A tyrosine sits on a β-sheet of our target, acetyl-CoA carboxylase from the Terrabacteria group, offering both an aromatic ring and a hydrogen-bonding hydroxyl. Facing it is a 75-residue minibinder.

The target, possibly a single domain of the enzyme: MNSDIEIIKGRLTRLFKRRPKTRYWLMLTNDTYDQTYNLFFYSQRANERLQSVPLHKLAHYDLADLEKLLKALRQDIKLTIEFVGFTGERWPASQKLIQRKRVPLE

The starting binder: MKIFYFKAGEGIKPFVALGDNSFLLKDEDGNILEEVPFEDMSEEEILELARVKIRQHYAGNMKEKVELLSTEVVN

Modelled complex:
């Protein structure tokens, strides 16, 4: 957990450079085929291509560990985190839905 | 330039146009879904990242196998 957080924070410091008219966010994906949680740094300047940079593959594939990790990460990182691959899933402690229902490319 | 053609379940055939420092993920019609920068990655690592991105876009809960169908070299 500490190693994941330090890696994510270090990589974000290198990547996050404020640019005009640019939206930044994180996406956390549940890759059930590989059984991994992957974190991506997304950016999009108005009228330009969506870019995603791989940040980190988390050390553990466990939802309770993920919930704890994100609570700790939120203390230092204010970017919006979007979730994909968690349809119908709830956080074990808070019992809130993880993924808001959106229309993905399916 | 290399283009990698994939199959992501029945009837879904995205492709990846490989550049020097990024790749473009495209749907079958050529619409750019996203650009994925990379640094110091082998072609094998790039292809695996591409499969992950394709599962994110097409395979619902990311259950589907994503297969490389063919590679094309374009000047």
């Amino acid at each position: 957990m500490n190693s994941d957080i330090e890696i994510i924070k270090g990589r974000l410091t290198r990547l996050f450079k404020r640019r005009p008219k640019t939206r930044y966010w994180l996406m956390l994906t549940n890759d059930t085929y590989d059984q991994t949680y992957n974190l991506f740094f997304y950016s999009q300047r108005a009228n330009e291509r969506l870019q995603s940079v791989p940040l980190h593959k988390l050390a553990h594939y466990d939802l309770a560990d993920l919930e704890k990790l994100l609570k700790a990460l939120r203390q230092d990182i204010k970017l919006t985190i979007e979730f994909v691959g968690f349809t119908g899933e709830r956080w074990p402690a808070s019992q809130k839905l993880i993924q808001r229902k959106r229309v993905p490319l399916e | 330039m290399k283009i990698f053609y994939f199959k992501a379940g029945e009837g879904i055939k995205p492709f990846v146009a490989l550049g020097d420092n990024s790749f473009l993920l495209k749907d079958e019609d050529g619409n750019i879904l996203e650009e994925v920068p990379f640094e110091d990655m082998s072609e094998e690592e790039i292809l695996e990242l591409a499969r992950v991105k394709i599962r994110q876009h097409y395979a619902g809960n990311m259950k589907e196998k994503v297969e490389l169908l063919s590679t094309e070299v374009v000047n």

That tyrosine is Y42. At the outset, the binder's fourth strand runs alongside target L50 and S52, while its first helix lies across target F40 and Y42. Every structure and binding effect here comes from computation, not from measurement. Each variant is made from, and compared with, the best design so far, which we call the parent sequence.

The L33F variant is predicted to be a far weaker binder than the parent sequence. On the fourth strand, leucine only grazes target L50, and phenylalanine finds no lasting partner. Elsewhere, binder N61 and M62 lose contacts with target T29, D31 and T32, but the local contacts don't explain so large a drop.

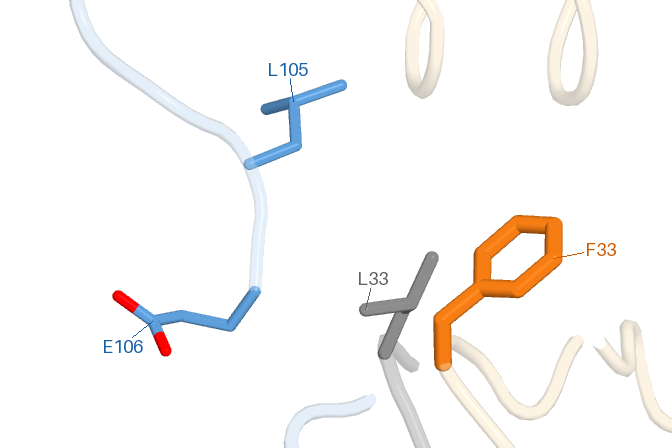
L33F, with the old side chain in gray, the new one in orange, and target L105 and E106 in blue. Only one of the repeated predictions is pictured each time, with dashes for its possible hydrogen bonds; the description keeps to bonds found in a majority of the models.

Introducing V52L and A59V raises predicted binding, and both edits carry forward. On the helix, valine 52 rests against target F40, and the longer leucine reaches N38 as well. Loop position 59 has no stable contact either way, while binder Q56 gains a hydrogen bond to target T29 and contact with V84. Fuller packing is a plausible cause, though neither edit is tested alone.

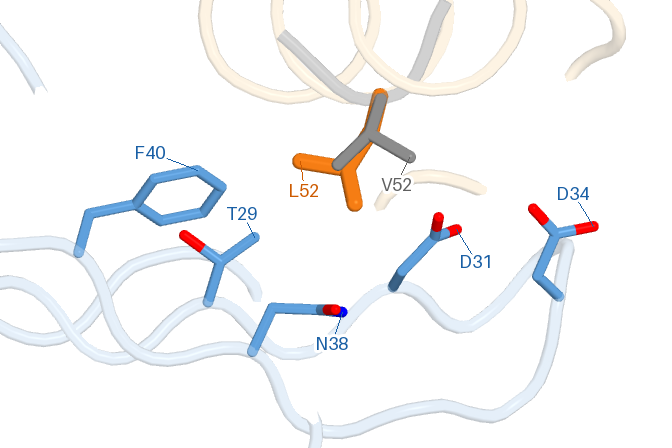
V52L beside target N38 and F40.

For K53R, the modelled interface binds far worse. The helix lysine lies against target F40 and hydrogen-bonds to Y42 and S52. With arginine, the binder can't be placed reliably, so there are no new contacts to read. Since the charge is unchanged, the site may depend on lysine's reach and compact tip.

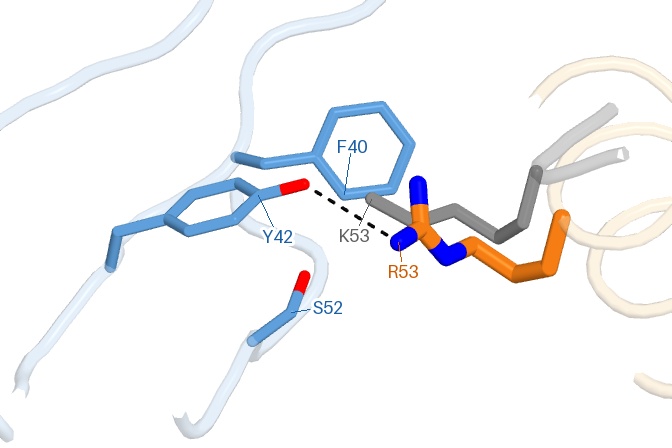
K53R with target F40, Y42 and S52.

With I32W, predicted affinity falls steeply. Both isoleucine and tryptophan lean on target R49 from this binder loop, and binder E35 even adds contact with target Q51. The large ring may be awkward to accommodate, but the contacts offer no clear explanation.

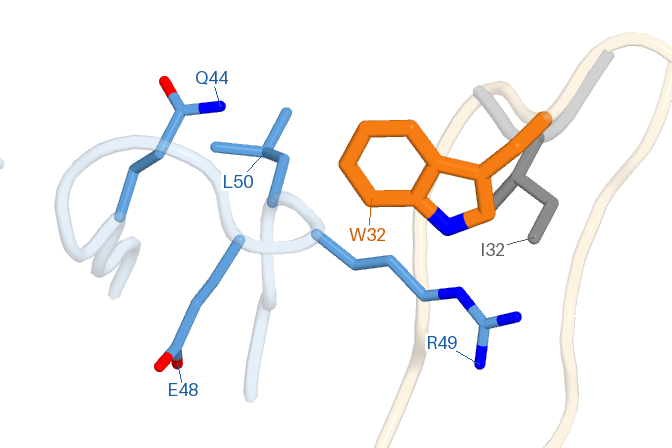
I32W near target Q44, E48, R49 and L50.

The variant combining L49Y and Q56I comes out as a much weaker binder in the prediction. Both edits are on the helix. Leucine 49 touches target F40, whereas tyrosine meets P54. Isoleucine 56 stays against target M27 but cannot make glutamine's hydrogen bonds to T29 and Y42. Either loss could contribute.

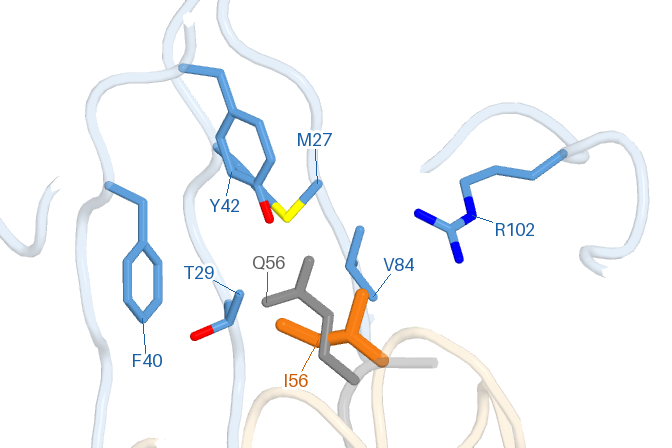
Q56I among target M27, T29, Y42 and V84.

Introducing K53I sharply lowers computed binding and leaves no trustworthy arrangement of the complex. Isoleucine is short, branched and nonpolar, so it has no way to replace lysine's hydrogen bonds to target Y42 and S52, which probably contributes.

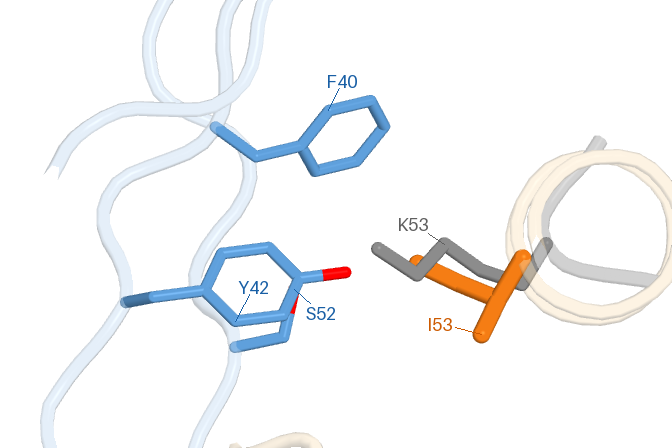
K53I with target F40, Y42 and S52.

For F15Y, the interface is predicted to bind better, and the edit joins the parent sequence. Neither ring makes sustained contact with the target from the binder's second strand. Binder Q56 gains packing against target T29, while N61 and M62 lose backbone hydrogen bonds to target T32. These shifts don't explain the gain, which may be indirect.

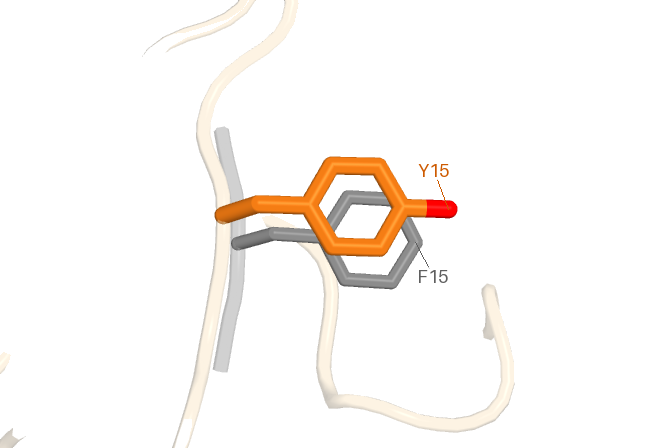
F15Y, with no target residue near enough to draw.

With E35K and M62A together, expected affinity is far down, and the binder's position becomes uncertain. In the parent sequence, strand residue E35 forms a salt bridge with target R49, hydrogen-bonds to Q51 and pairs its backbone with L50 and S52. The binder's loop residue M62 touches target D31. Lysine could repel R49, and alanine offers less surface for packing, but the effects can't be separated.

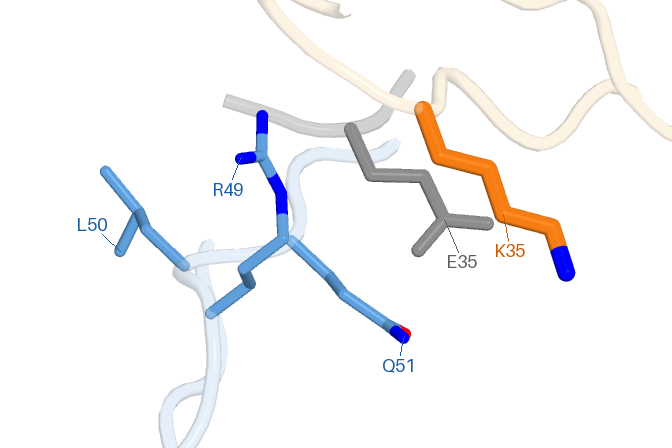
E35K beside target R49, L50 and Q51.

The P37I variant is a stronger predicted binder, and it becomes the parent sequence. On the fourth strand, proline touches target V53, while isoleucine rests against Q51 and makes a backbone hydrogen bond with S52. Proline has no backbone NH to donate, so replacing it likely lets the two strands pair further.

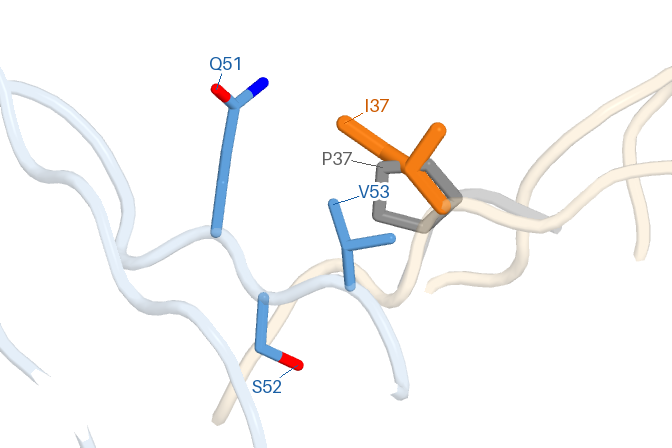
P37I alongside target Q51, S52 and V53.

Introducing L33D and I37M leaves modelled binding about the same, so neither is kept. Methionine preserves the backbone bond to target S52 and trades Q51 for V53. Where leucine 33 brushed target L50, aspartate forms a salt bridge with R49. However, binder E35 loses its own bridge to that arginine, and binder K26 brings a like charge close to it. The changes may simply cancel.

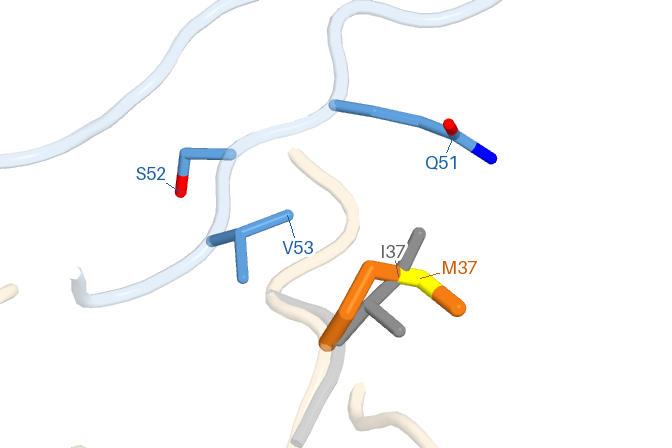
I37M alongside target Q51, S52 and V53.

For K53M with Q56I, the computed interface binds worse. Methionine keeps lysine's contact with target F40 but loses the hydrogen bonds to Y42 and S52. Isoleucine sits against target T29 and F40, without the bonds position 56 made to T29, Y42 and R102. Nonpolar contact apparently can't make up for both sets of polar links.

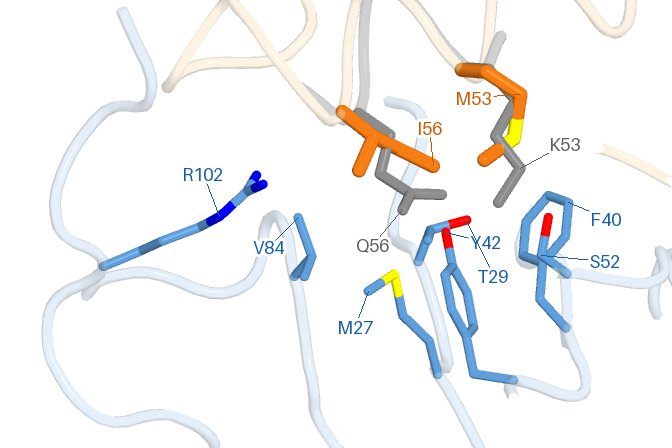
K53M and Q56I around target T29, F40, Y42 and S52.

With Y58F, predicted affinity is essentially flat, and the parent sequence stands. The loop tyrosine lies against target L105, while phenylalanine only skims E106. Nearby, binder N61 and M62 gain backbone hydrogen bonds to the target's T32 and Y33 loop, perhaps offsetting that loss.

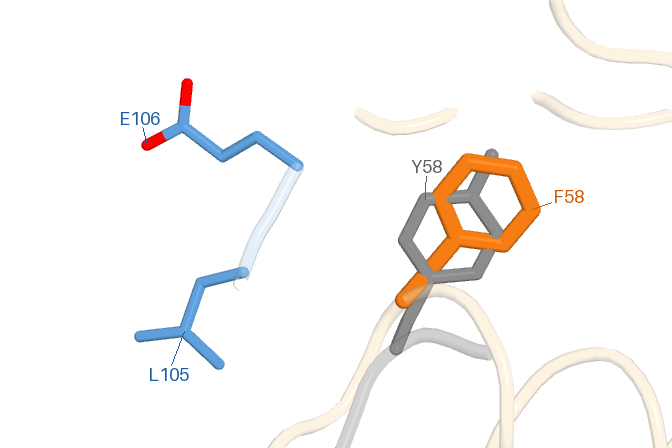
Y58F near target L105 and E106.

The E64D variant is predicted to be neither noticeably stronger nor weaker, and it isn't kept. Glutamate in this binder loop just brushes target Y33, and the shorter aspartate has no persistent contact. There seems to be little at stake in this swap.

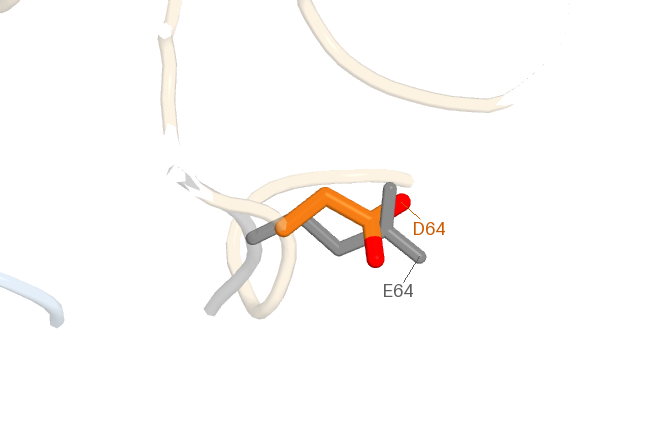
E64D, with no target residue near enough to draw.

Introducing K53Y and V59W lowers expected binding. Tyrosine retains contact with target F40 and a hydrogen bond to S52, but not lysine's bond to Y42. Position 59 swaps glancing contacts around target V84 for one with E106. Binder E34 also loses its bond to target S52, and E35 its bridge to R49. A disturbed polar network may be responsible, though the blame can't be assigned to one edit.

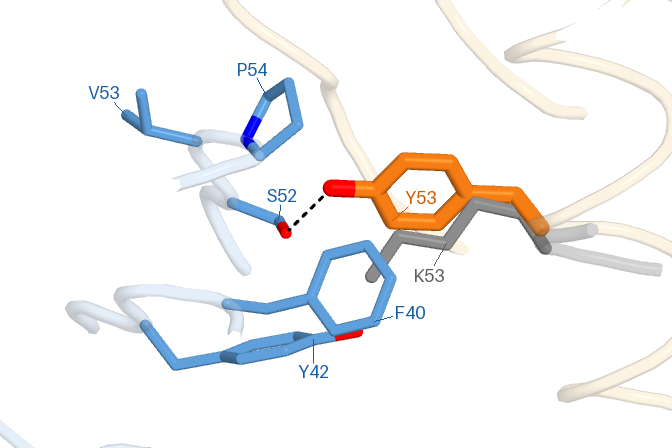
K53Y with target F40, Y42 and S52.

For E34Y, the predicted interface binds far worse. From the fourth strand, glutamate hydrogen-bonds to target Y42 and S52 and lies against Y42 and L50. Tyrosine keeps only the L50 contact, and its neighbor E35 loses the salt bridge to target R49. A carboxylate seems much better suited than a bulky ring to these target hydroxyls.

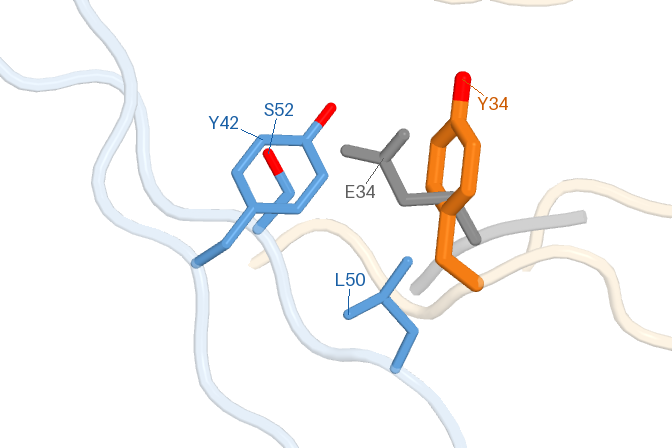
E34Y facing target Y42, L50 and S52.

With I37L and Q56I, computed affinity holds roughly level, and the parent sequence stays. Leucine maintains the backbone bond to target S52 and shifts from Q51 to V53. Isoleucine gives up glutamine's hydrogen bonds but nestles against target M27, T29 and F40, while binder M62 and K63 gain contacts with target Y33 and T32. Q56I is thus tolerable in this company, hinting that L49Y and K53M mattered in the earlier pairs.

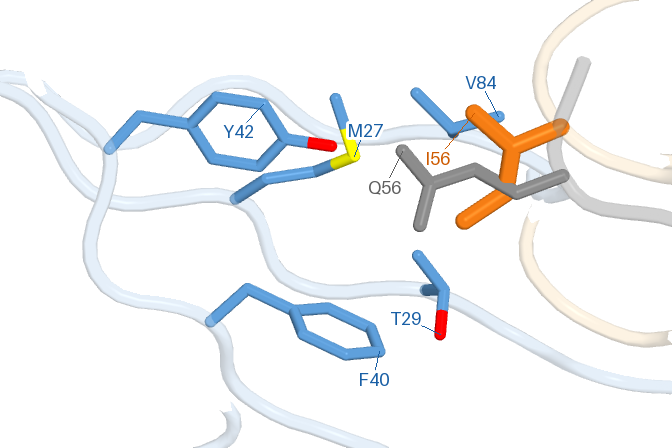
Q56I among target M27, T29, F40 and Y42.

The Q56W variant is modelled as a weaker binder than the parent sequence. Tryptophan still touches target M27 and V84, but the hydrogen bonds to T29, Y42 and R102 are gone. Isoleucine can forgo those bonds when paired with I37L, so tryptophan's bulk or its lost packing against T29 may also matter.

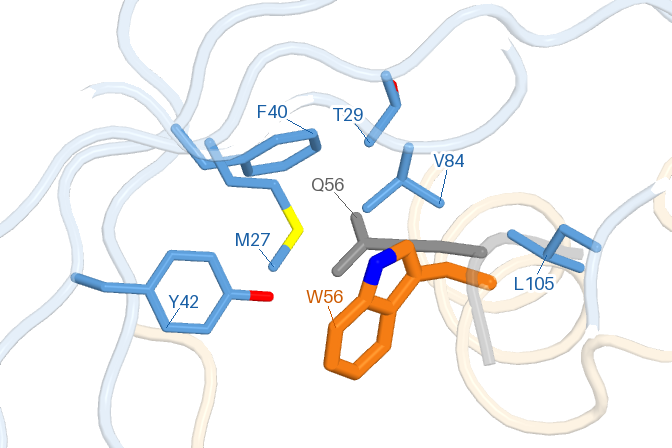
Q56W among target M27, T29, Y42 and V84.

The best design overall carries F15Y, P37I, V52L and A59V. It is predicted to bind far better than the starting binder, and its interface is modelled with confidence.

The final binder: MKIFYFKAGEGIKPYVALGDNSFLLKDEDGNILEEVIFEDMSEEEILELARLKIRQHYVGNMKEKVELLSTEVVN

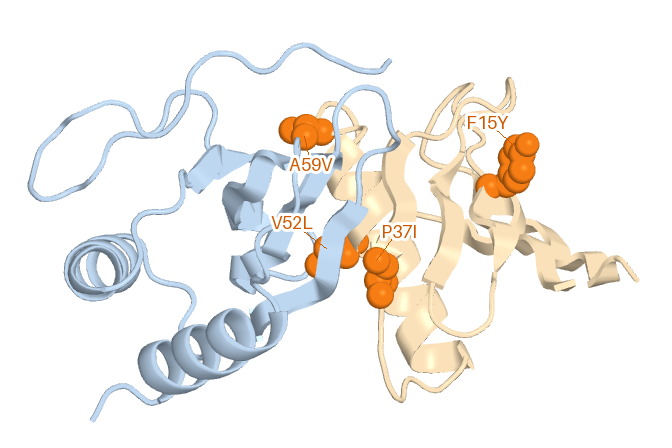
The final complex, with the target in pale blue, the binder in pale orange, and the F15Y, P37I, V52L and A59V side chains as orange spheres.

So what does this target want? The predictions favor polar partners for its Y42 and S52 hydroxyls, supplied by glutamate at binder position 34 and lysine at 53. They also favor a well-paired fourth strand, with an acidic residue such as E35 near target R49 and a backbone NH at position 37. Isoleucine serves there, and leucine and methionine look comparable in paired edits.

On the binder's helix, the favored design sets leucines 49 and 52 against target F40 and retains R55, untested here, for salt bridges to target D31 and D34. Glutamine at 56 combines packing with hydrogen bonds, though isoleucine can be tolerated. Away from the interface, tyrosine is preferred to phenylalanine at 15, for unclear reasons.

The predictions argue against proline at binder position 37, against replacing K53 even with arginine, and possibly against a positive charge at 35. They also disfavor the aromatic rings tried at 32, 33, 34, 56 and perhaps 49, where the smaller side chains appear to fit this surface better.